Biochemist: The site on this WYL domain-containing protein from Vibrio mixes exposed hydrophobic side chains with polar groups and loop backbone. How does a binder cover the greasy parts without stranding polar atoms away from water?

The target sequence is: MALPTIREWSDEQRQVLNAVHTALLHNRMLKISSQVLQQEKALIEPLGLSVQCDALLLLFRLSGQHTIRTLALPLIDEASVSTFSFTYPTDFNVERFMREHAEIRASQI

The starting design, a 90-residue minibinder, is: SARAEVKRLLRRAEAIVRAMTELQRAGLPPIELLVRLHNFHHQFQQAERAIEEGGPDEERFARRLAELQREFDEFEREMEEYAREMFGGR

Here is the predicted structure of the unmutated complex.
Amino acid sequence: MALPTIREWSDEQRQVLNAVHTALLHNRMLKISSQVLQQEKALIEPLGLSVQCDALLLLFRLSGQHTIRTLALPLIDEASVSTFSFTYPTDFNVERFMREHAEIRASQI
Amino acid sequence: SARAEVKRLLRRAEAIVRAMTELQRAGLPPIELLVRLHNFHHQFQQAERAIEEGGPDEERFARRLAELQREFDEFEREMEEYAREMFGGR
């Protein structure tokens, strides 16, 4: 709700979102750059999007890893669709994942 | 058949993605709709794969697929209303 409309996003932010959208649609791996990640050009499997608080989050796996991670889209400096495809996980569901992780955070008082 | 039904749902989802791409170029899609669209699309892909890999419990699968289809029909109506309001068909 607090996110601006896409018209108000910078050209760079719109390009990142467009690459994410394309990769999600076609189950393609995405190459991303972010200072939050230890890799300058990380190859990832994008799994979905979620809005939490006032942030748009990308849910993904680093190539070759099982752990699901999240990263806010503004923290992605660059993104491009790779030539590699992947198989979407059989039992993954964005809403269930976010609900389970919200419950974990709530219990950590 | 369940396979044919899932394929029809996937084709519908892909058509909406193409429309969303046009809205995105105009800077207009609400992010929440984009998020929901991808979630539906991936659920349909998972359903298709489950059928191809050995068939799930037929009754439970059919109930879940019918629920998903009803939710997607409502979502599609929301998308059509949004597109009409923003572009007016005018």

Structural biologist: We can approach that through replacements in the binder, comparing each mutant with the reference, the best design so far. All structures and effects on binding here are computed, reflecting how a prediction rates the interface, and none is measured.

Biochemist: What happens with arginine 49 to asparagine, in the binder's second helix?

Structural biologist: Predicted binding is weaker. The arginine lies against target Thr87 and hydrogen-bonds to Thr90 and the Tyr88 backbone. Asparagine keeps no stable contact, probably because it is too short to reach that loop.

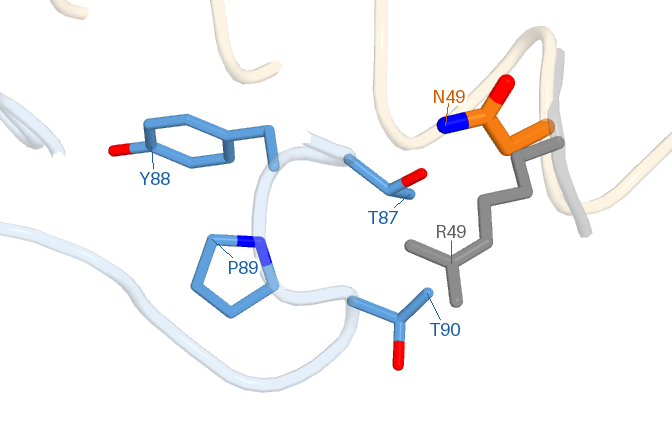
Arginine 49 to asparagine near target Thr87, Tyr88 and Thr90, with the old side chain gray, the new one orange and target residues blue. Here and below, any dashes link polar atoms that lie close in one sampled model; some don't hold up in repeat predictions, and the text doesn't count them.

Biochemist: And histidine 38 to leucine, in the same helix?

Structural biologist: It scores about level with the reference, which stays. Leucine gives up a hydrogen bond to target His21 but still packs against His21 and Leu24, while binder His41 gains a bond to the target's Leu25 backbone. Packing may matter more here than the original bond.

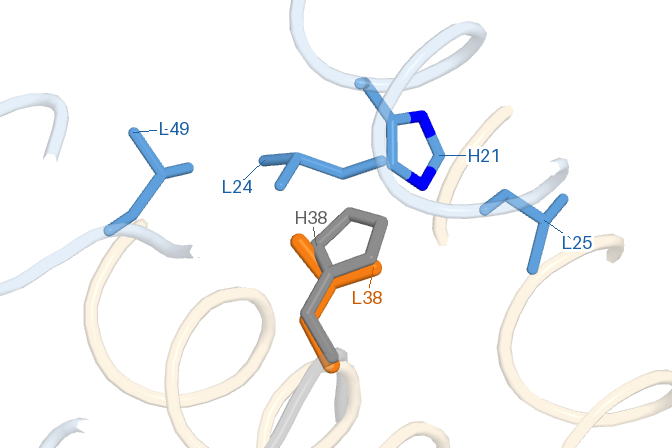
Histidine 38 to leucine beside target His21, Leu24 and Leu25.

Biochemist: What about glutamine 46 to arginine, further along that helix?

Structural biologist: Predicted affinity falls sharply. Glutamine rests on target Tyr88 and hydrogen-bonds to the backbone of Pro89, Thr90 and Phe92. The mutant cannot be placed reliably, so I can only infer that a longer, charged side chain fits this loop poorly.

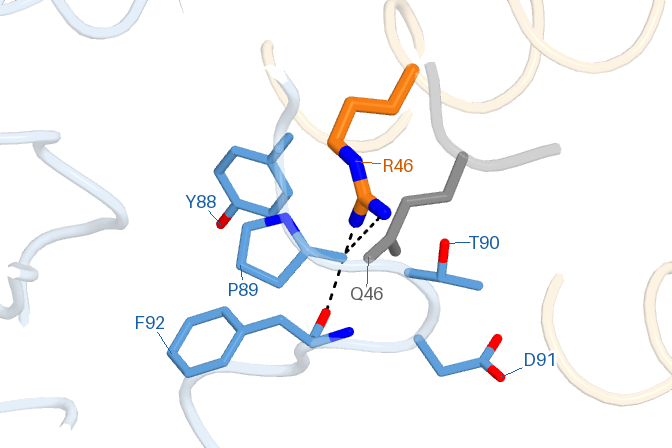
Glutamine 46 to arginine at the target loop from Tyr88 to Phe92.

Biochemist: In the first helix, what does glutamine 24 to leucine do?

Structural biologist: It is predicted to strengthen binding, and becomes the reference. A hydrogen bond to target Asn18 gives way to packing against Leu17 and His21, and binder Met20 also settles against His21. Burying nonpolar surface plausibly pays better than a bond that competes with water.

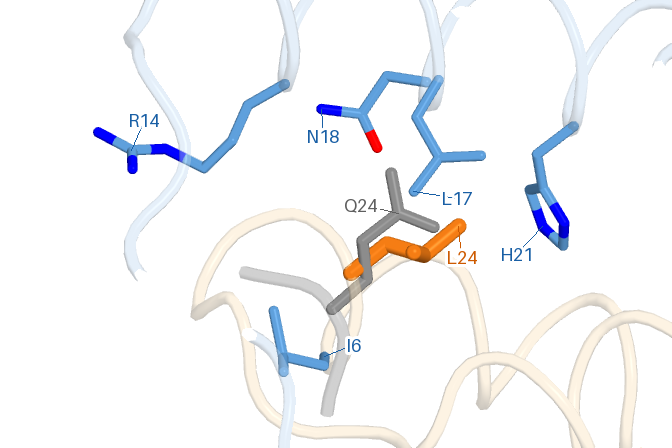
Glutamine 24 to leucine near target Leu17, Asn18 and His21.

Biochemist: How does glutamine 46 to tryptophan fare?

Structural biologist: It scores far below the new reference. Glutamine's contact with target Tyr88 and its bonds to the Pro89 and Phe92 backbone disappear, and tryptophan finds no lasting partner. The rigid indole is probably too large for the space.

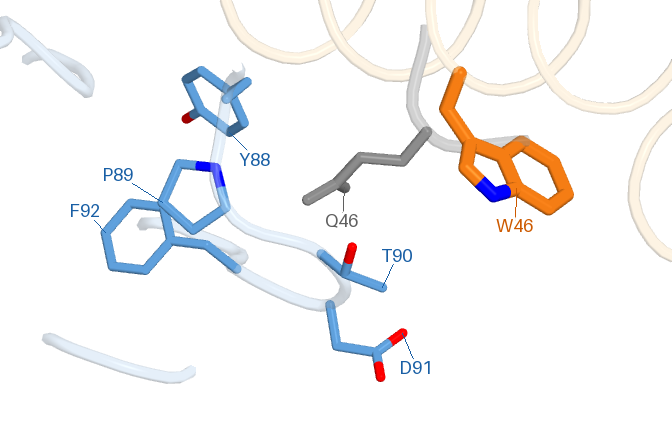
Glutamine 46 to tryptophan beside target Tyr88, Pro89 and Phe92.

Biochemist: Suppose we combine arginine 25 to glutamate, glycine 27 to methionine and glutamine 46 to phenylalanine?

Structural biologist: Predicted binding is much weaker. In the reference, Arg25 in the first helix grazes target Asn18, Gly27 in the following loop grazes Ile6, and Gln46 holds the Tyr88 loop. The mutant's placement is uncertain, and with a charge reversal and added bulk arriving together, no single replacement can be blamed.

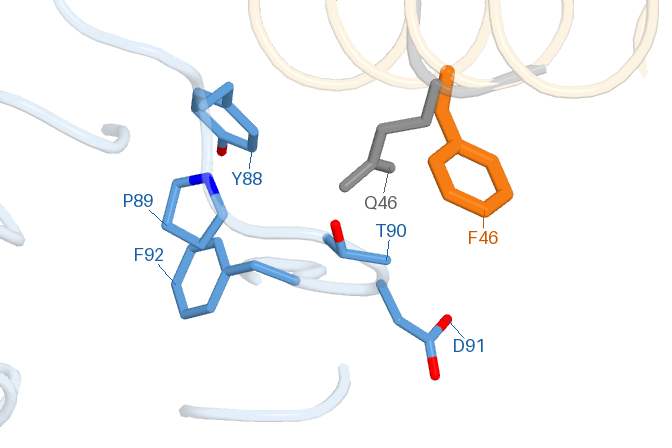
Glutamine 46 to phenylalanine at the target loop from Tyr88 to Phe92.

Biochemist: What comes of histidine 41 to asparagine, in the second helix?

Structural biologist: Predicted affinity rises, so this is carried forward alongside Leu24. Histidine packs against target Leu25, whereas asparagine only brushes it. Binder Thr21 also stops packing on target His21, and binder Ile31 on Trp9. These losses don't explain the gain.

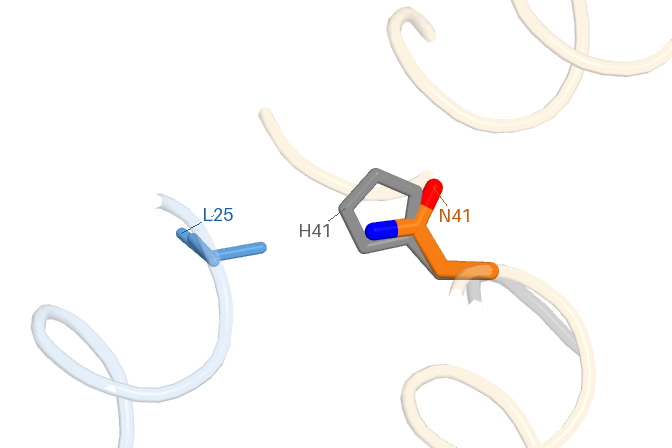
Histidine 41 to asparagine next to target Leu25.

Biochemist: And valine 17 to methionine, in the first helix?

Structural biologist: Predicted binding is essentially unchanged, and valine stays. Either side chain covers target Leu25, suggesting that the smaller hydrophobe suffices. Elsewhere, binder Arg49 gains a hydrogen bond to target Thr90, and binder Ile31 leaves Leu3.

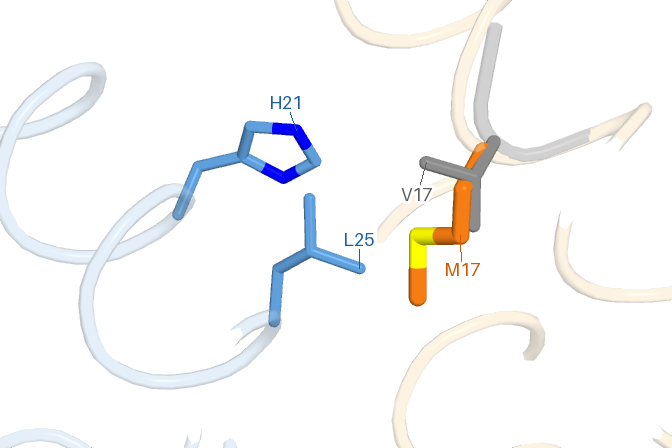
Valine 17 to methionine near target His21 and Leu25.

Biochemist: What if we reverse a charge, with arginine 49 to glutamate?

Structural biologist: The mutant scores about the same and isn't kept. In this reference the arginine merely leans on target Thr90, and glutamate makes no persistent contact. It may have less to lose here than in the starting design, where the hydrogen-bonded arginine was replaced by asparagine.

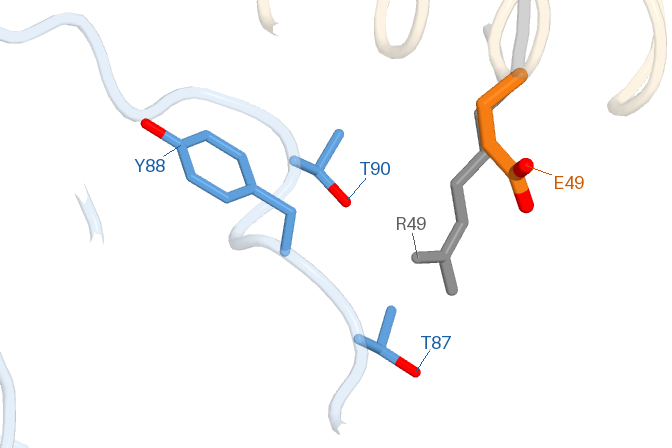
Arginine 49 to glutamate near target Thr87, Tyr88 and Thr90.

Biochemist: How about threonine 21 to lysine, in the first helix?

Structural biologist: That is predicted to weaken binding greatly. Threonine hydrogen-bonds to target His21, while lysine holds on to nothing, and binder Val35 loses touch with target Ser50. A long, charged chain seems a poor substitute for a compact hydroxyl-bearing one where the helices meet.

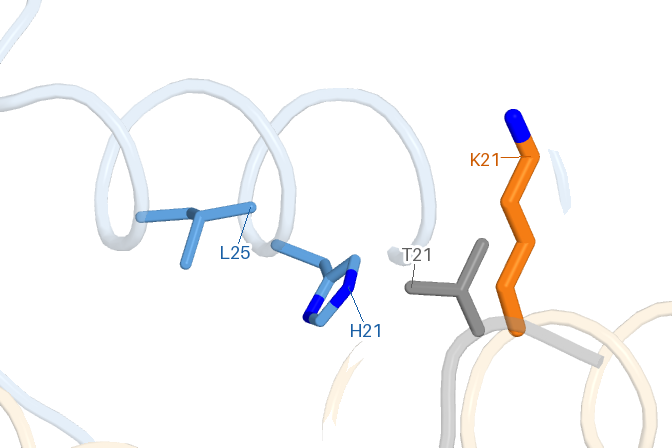
Threonine 21 to lysine beside target His21 and Leu25.

Biochemist: In the binder's loop, what does glycine 27 to valine do?

Structural biologist: Predicted affinity falls steeply. Glycine lightly touches target Ile6 and Arg7, but valine makes no consistent contact, and binder Leu28 displaces Pro29 as the partner of Ile6. The loop may need a backbone conformation that glycine adopts easily and branched valine resists.

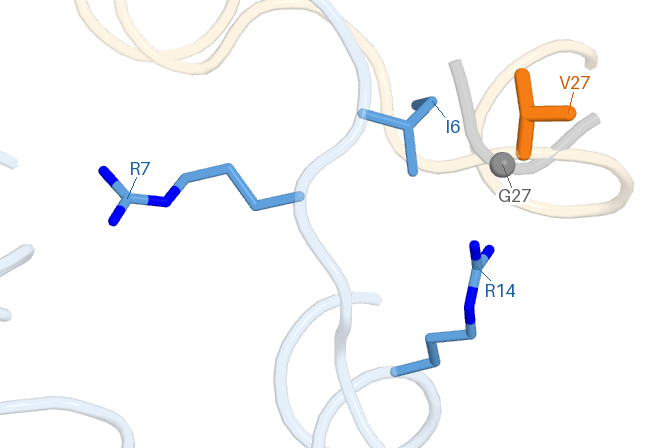
Glycine 27 to valine near target Ile6, Arg7 and Arg14.

Biochemist: And glutamine 43 to histidine, in the second helix?

Structural biologist: It scores far below the reference. Glutamine only skims target Asn93, whereas histidine hydrogen-bonds to it, so the contacts don't account for the result. An added bond is no guarantee of a better design.

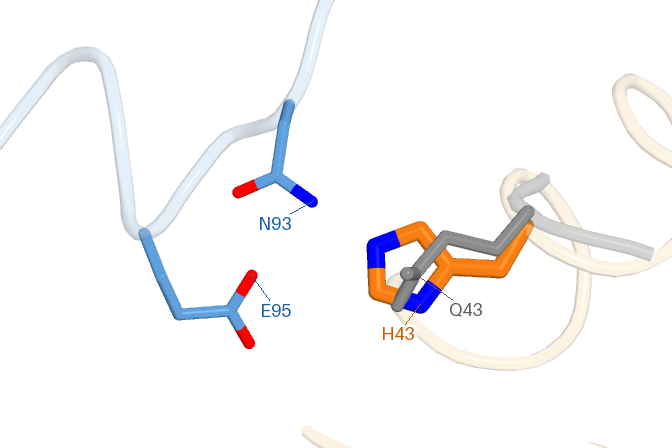
Glutamine 43 to histidine near target Asn93 and Glu95.

Biochemist: What about methionine 20 to histidine, in the first helix?

Structural biologist: Predicted binding is far weaker. Both residues make only glancing contact with target His21. Binder Ile31 picks up target Ile6 and binder Val35 loses Ser50, hinting at a shifted fit, but the cause remains unclear.

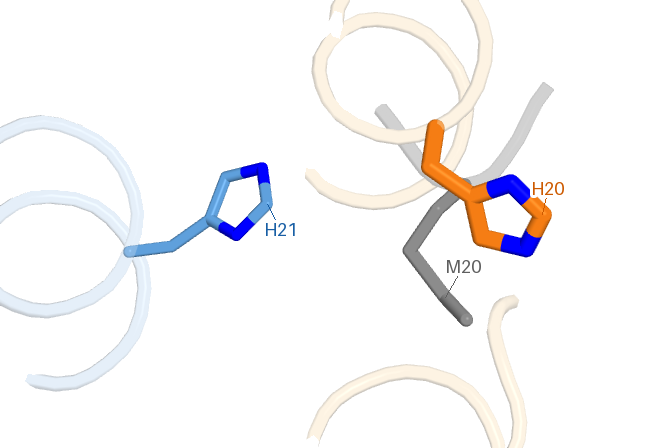
Methionine 20 to histidine next to target His21.

Biochemist: What follows from histidine 42 to tryptophan, in the second helix?

Structural biologist: A large fall in predicted affinity. Histidine packs between target Leu24 and Tyr88 and hydrogen-bonds to Asn27 and the Leu24 backbone. Tryptophan instead lies against Tyr88, Phe92 and Asn93, bonding to the Phe92 backbone. Meanwhile binder Gln46 loses its hold on Tyr88, Pro89 and Phe92, so the larger ring appears to crowd out its neighbor.

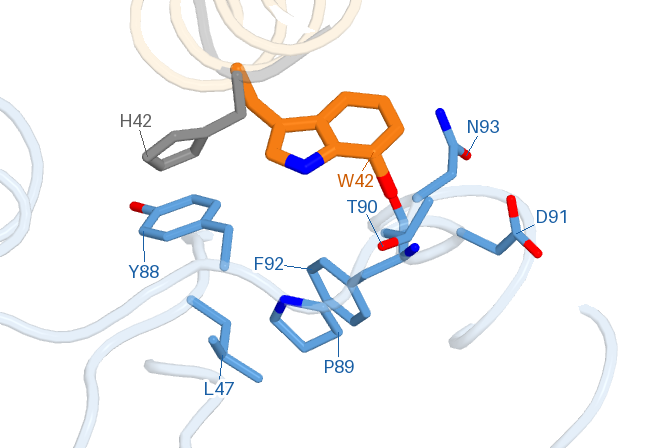
Histidine 42 to tryptophan beside target Tyr88, Phe92 and Asn93.

Biochemist: How does glutamine 46 to isoleucine compare?

Structural biologist: Predicted binding hardly changes, and glutamine stays. Isoleucine cannot hydrogen-bond to the target's loop backbone, but it packs against Tyr88 and Thr90. Taken with arginine and tryptophan, this suggests that modest size matters more here than those bonds.

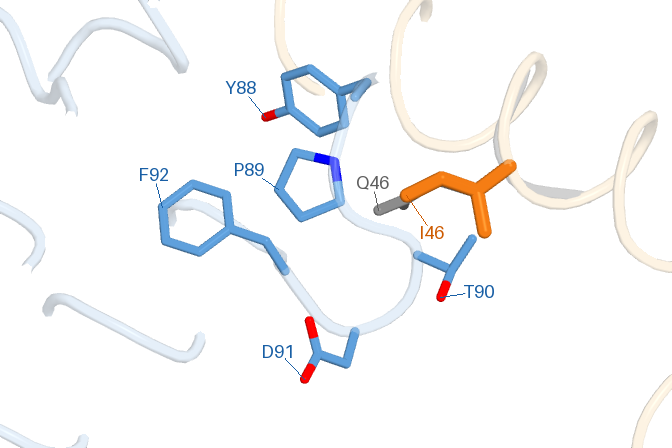
Glutamine 46 to isoleucine near target Tyr88, Pro89 and Thr90.

Biochemist: What about proline 29 to alanine, valine 35 to alanine and asparagine 39 to histidine together?

Structural biologist: The mutant scores above the reference and takes its place. In the loop, Ala29 keeps proline's packing on target Ile6 and adds a backbone hydrogen bond to it; alanine has the amide hydrogen that proline lacks. In the second helix, Ala35 retains target Leu49 but not Ser50, and His39 packs on Glu95, where asparagine only grazed Leu49, Val94 and Glu95.

Binder Pro30 also takes over target Leu3 from Ile31, which now contacts Val51 and forms a backbone bond with Pro4. The loop may sit more snugly, but no replacement can be credited individually.

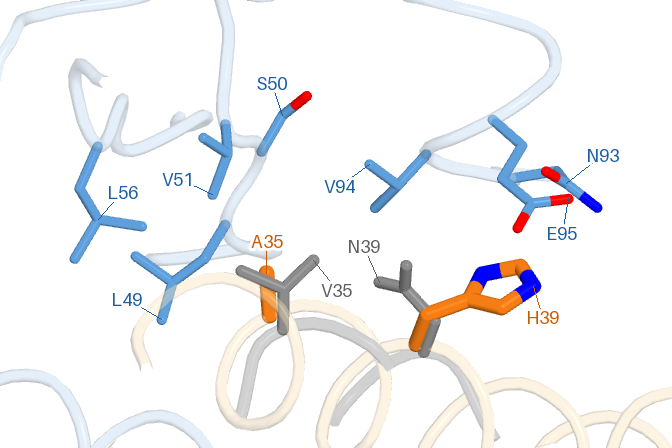
Valine 35 to alanine and asparagine 39 to histidine near target Leu49, Ser50, Val94 and Glu95.

Biochemist: And histidine 38 to serine?

Structural biologist: This is predicted to weaken binding. Histidine hydrogen-bonds to target His21 and covers His21, Leu24 and Leu25; serine scarcely reaches Leu24 and Gly48. Binder Leu34 gains contact with His21, but binder Thr21 loses its bond there. Since leucine was tolerated earlier, lost bulk is the likelier cause.

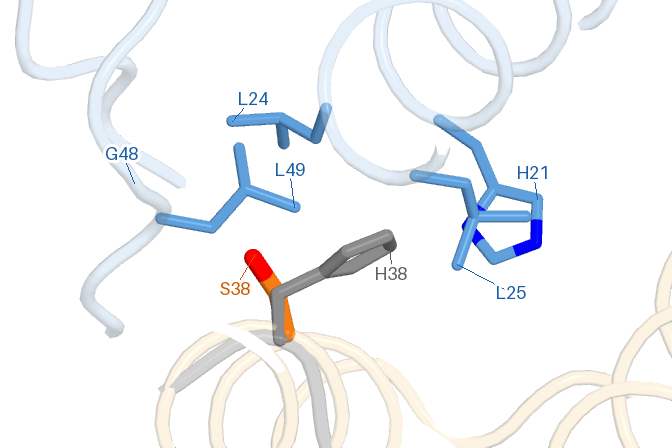
Histidine 38 to serine near target His21, Leu24, Leu25 and Gly48.

Biochemist: What does glutamine 43 to methionine do?

Structural biologist: Predicted affinity holds steady, so the reference remains. Glutamine now hydrogen-bonds to target Asn93 and the Phe92 backbone, while methionine simply packs on Asn93. Perhaps a flexible, unbranched chain fits where histidine's ring does not.

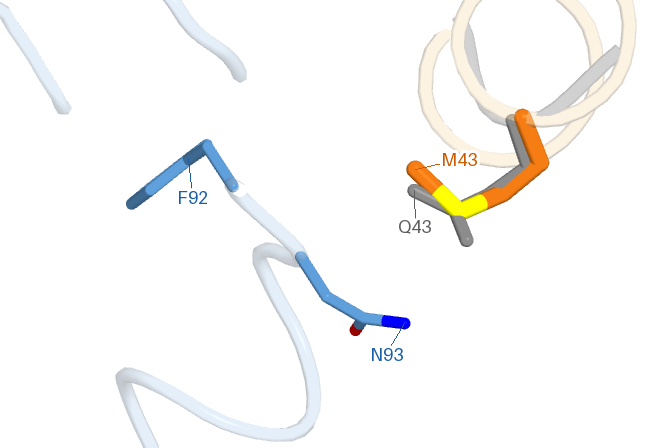
Glutamine 43 to methionine beside target Phe92 and Asn93.

Biochemist: And valine 17 to methionine on this reference?

Structural biologist: Again it scores about the same, and valine stays. Methionine reaches target His21 as well as Leu25, with no evident benefit from the extra contact.

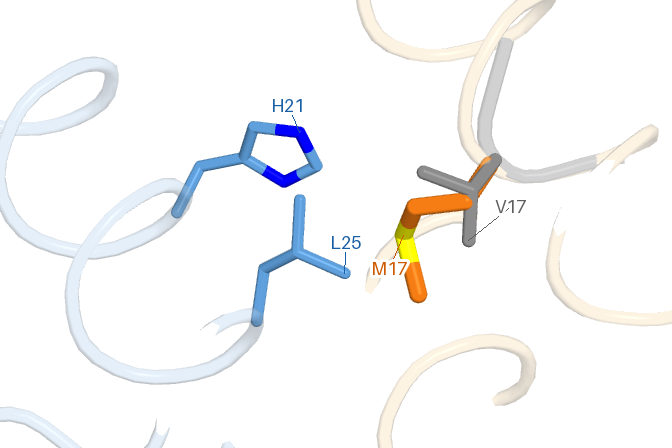
Valine 17 to methionine against target His21 and Leu25.

Biochemist: Which design is best overall?

Structural biologist: The one combining glutamine 24 to leucine, histidine 41 to asparagine, proline 29 to alanine, valine 35 to alanine and asparagine 39 to histidine. It scores far above the start, and its interface is predicted with confidence.

Its sequence is: SARAEVKRLLRRAEAIVRAMTELLRAGLAPIELLARLHHFNHQFQQAERAIEEGGPDEERFARRLAELQREFDEFEREMEEYAREMFGGR

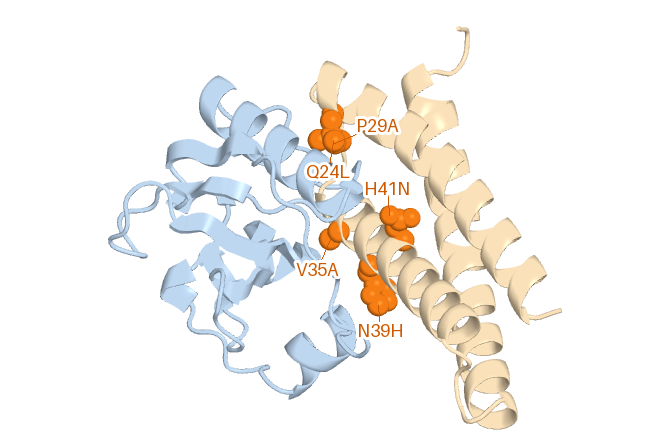
The final complex, with the target pale blue, the binder pale orange and side chains that differ from the start as orange spheres.

Biochemist: So what does this target want from a binder?

Structural biologist: Along the target helix carrying Leu17, His21 and Leu25, the predictions favor a hydrophobe at binder position 17, leucine at 24, threonine at 21 and a space-filling histidine or leucine at 38. Asparagine is preferred to histidine at 41. Around target Tyr88, they favor histidine at 42, glutamine or methionine at 43, and glutamine or isoleucine at 46, with the value of Arg49 depending on context. Binder Gly27, Ala29 and Ile31 pair their backbones with the target's N-terminal loop, and Ala29 is favored as a set with Ala35 and His39.

The predictions argue against arginine or tryptophan at 46, tryptophan at 42, lysine at 21, valine at 27, serine at 38 and histidine at 20 or 43. Overall, they favor side chains sized to their space over added bulk or hydrogen bonds for their own sake.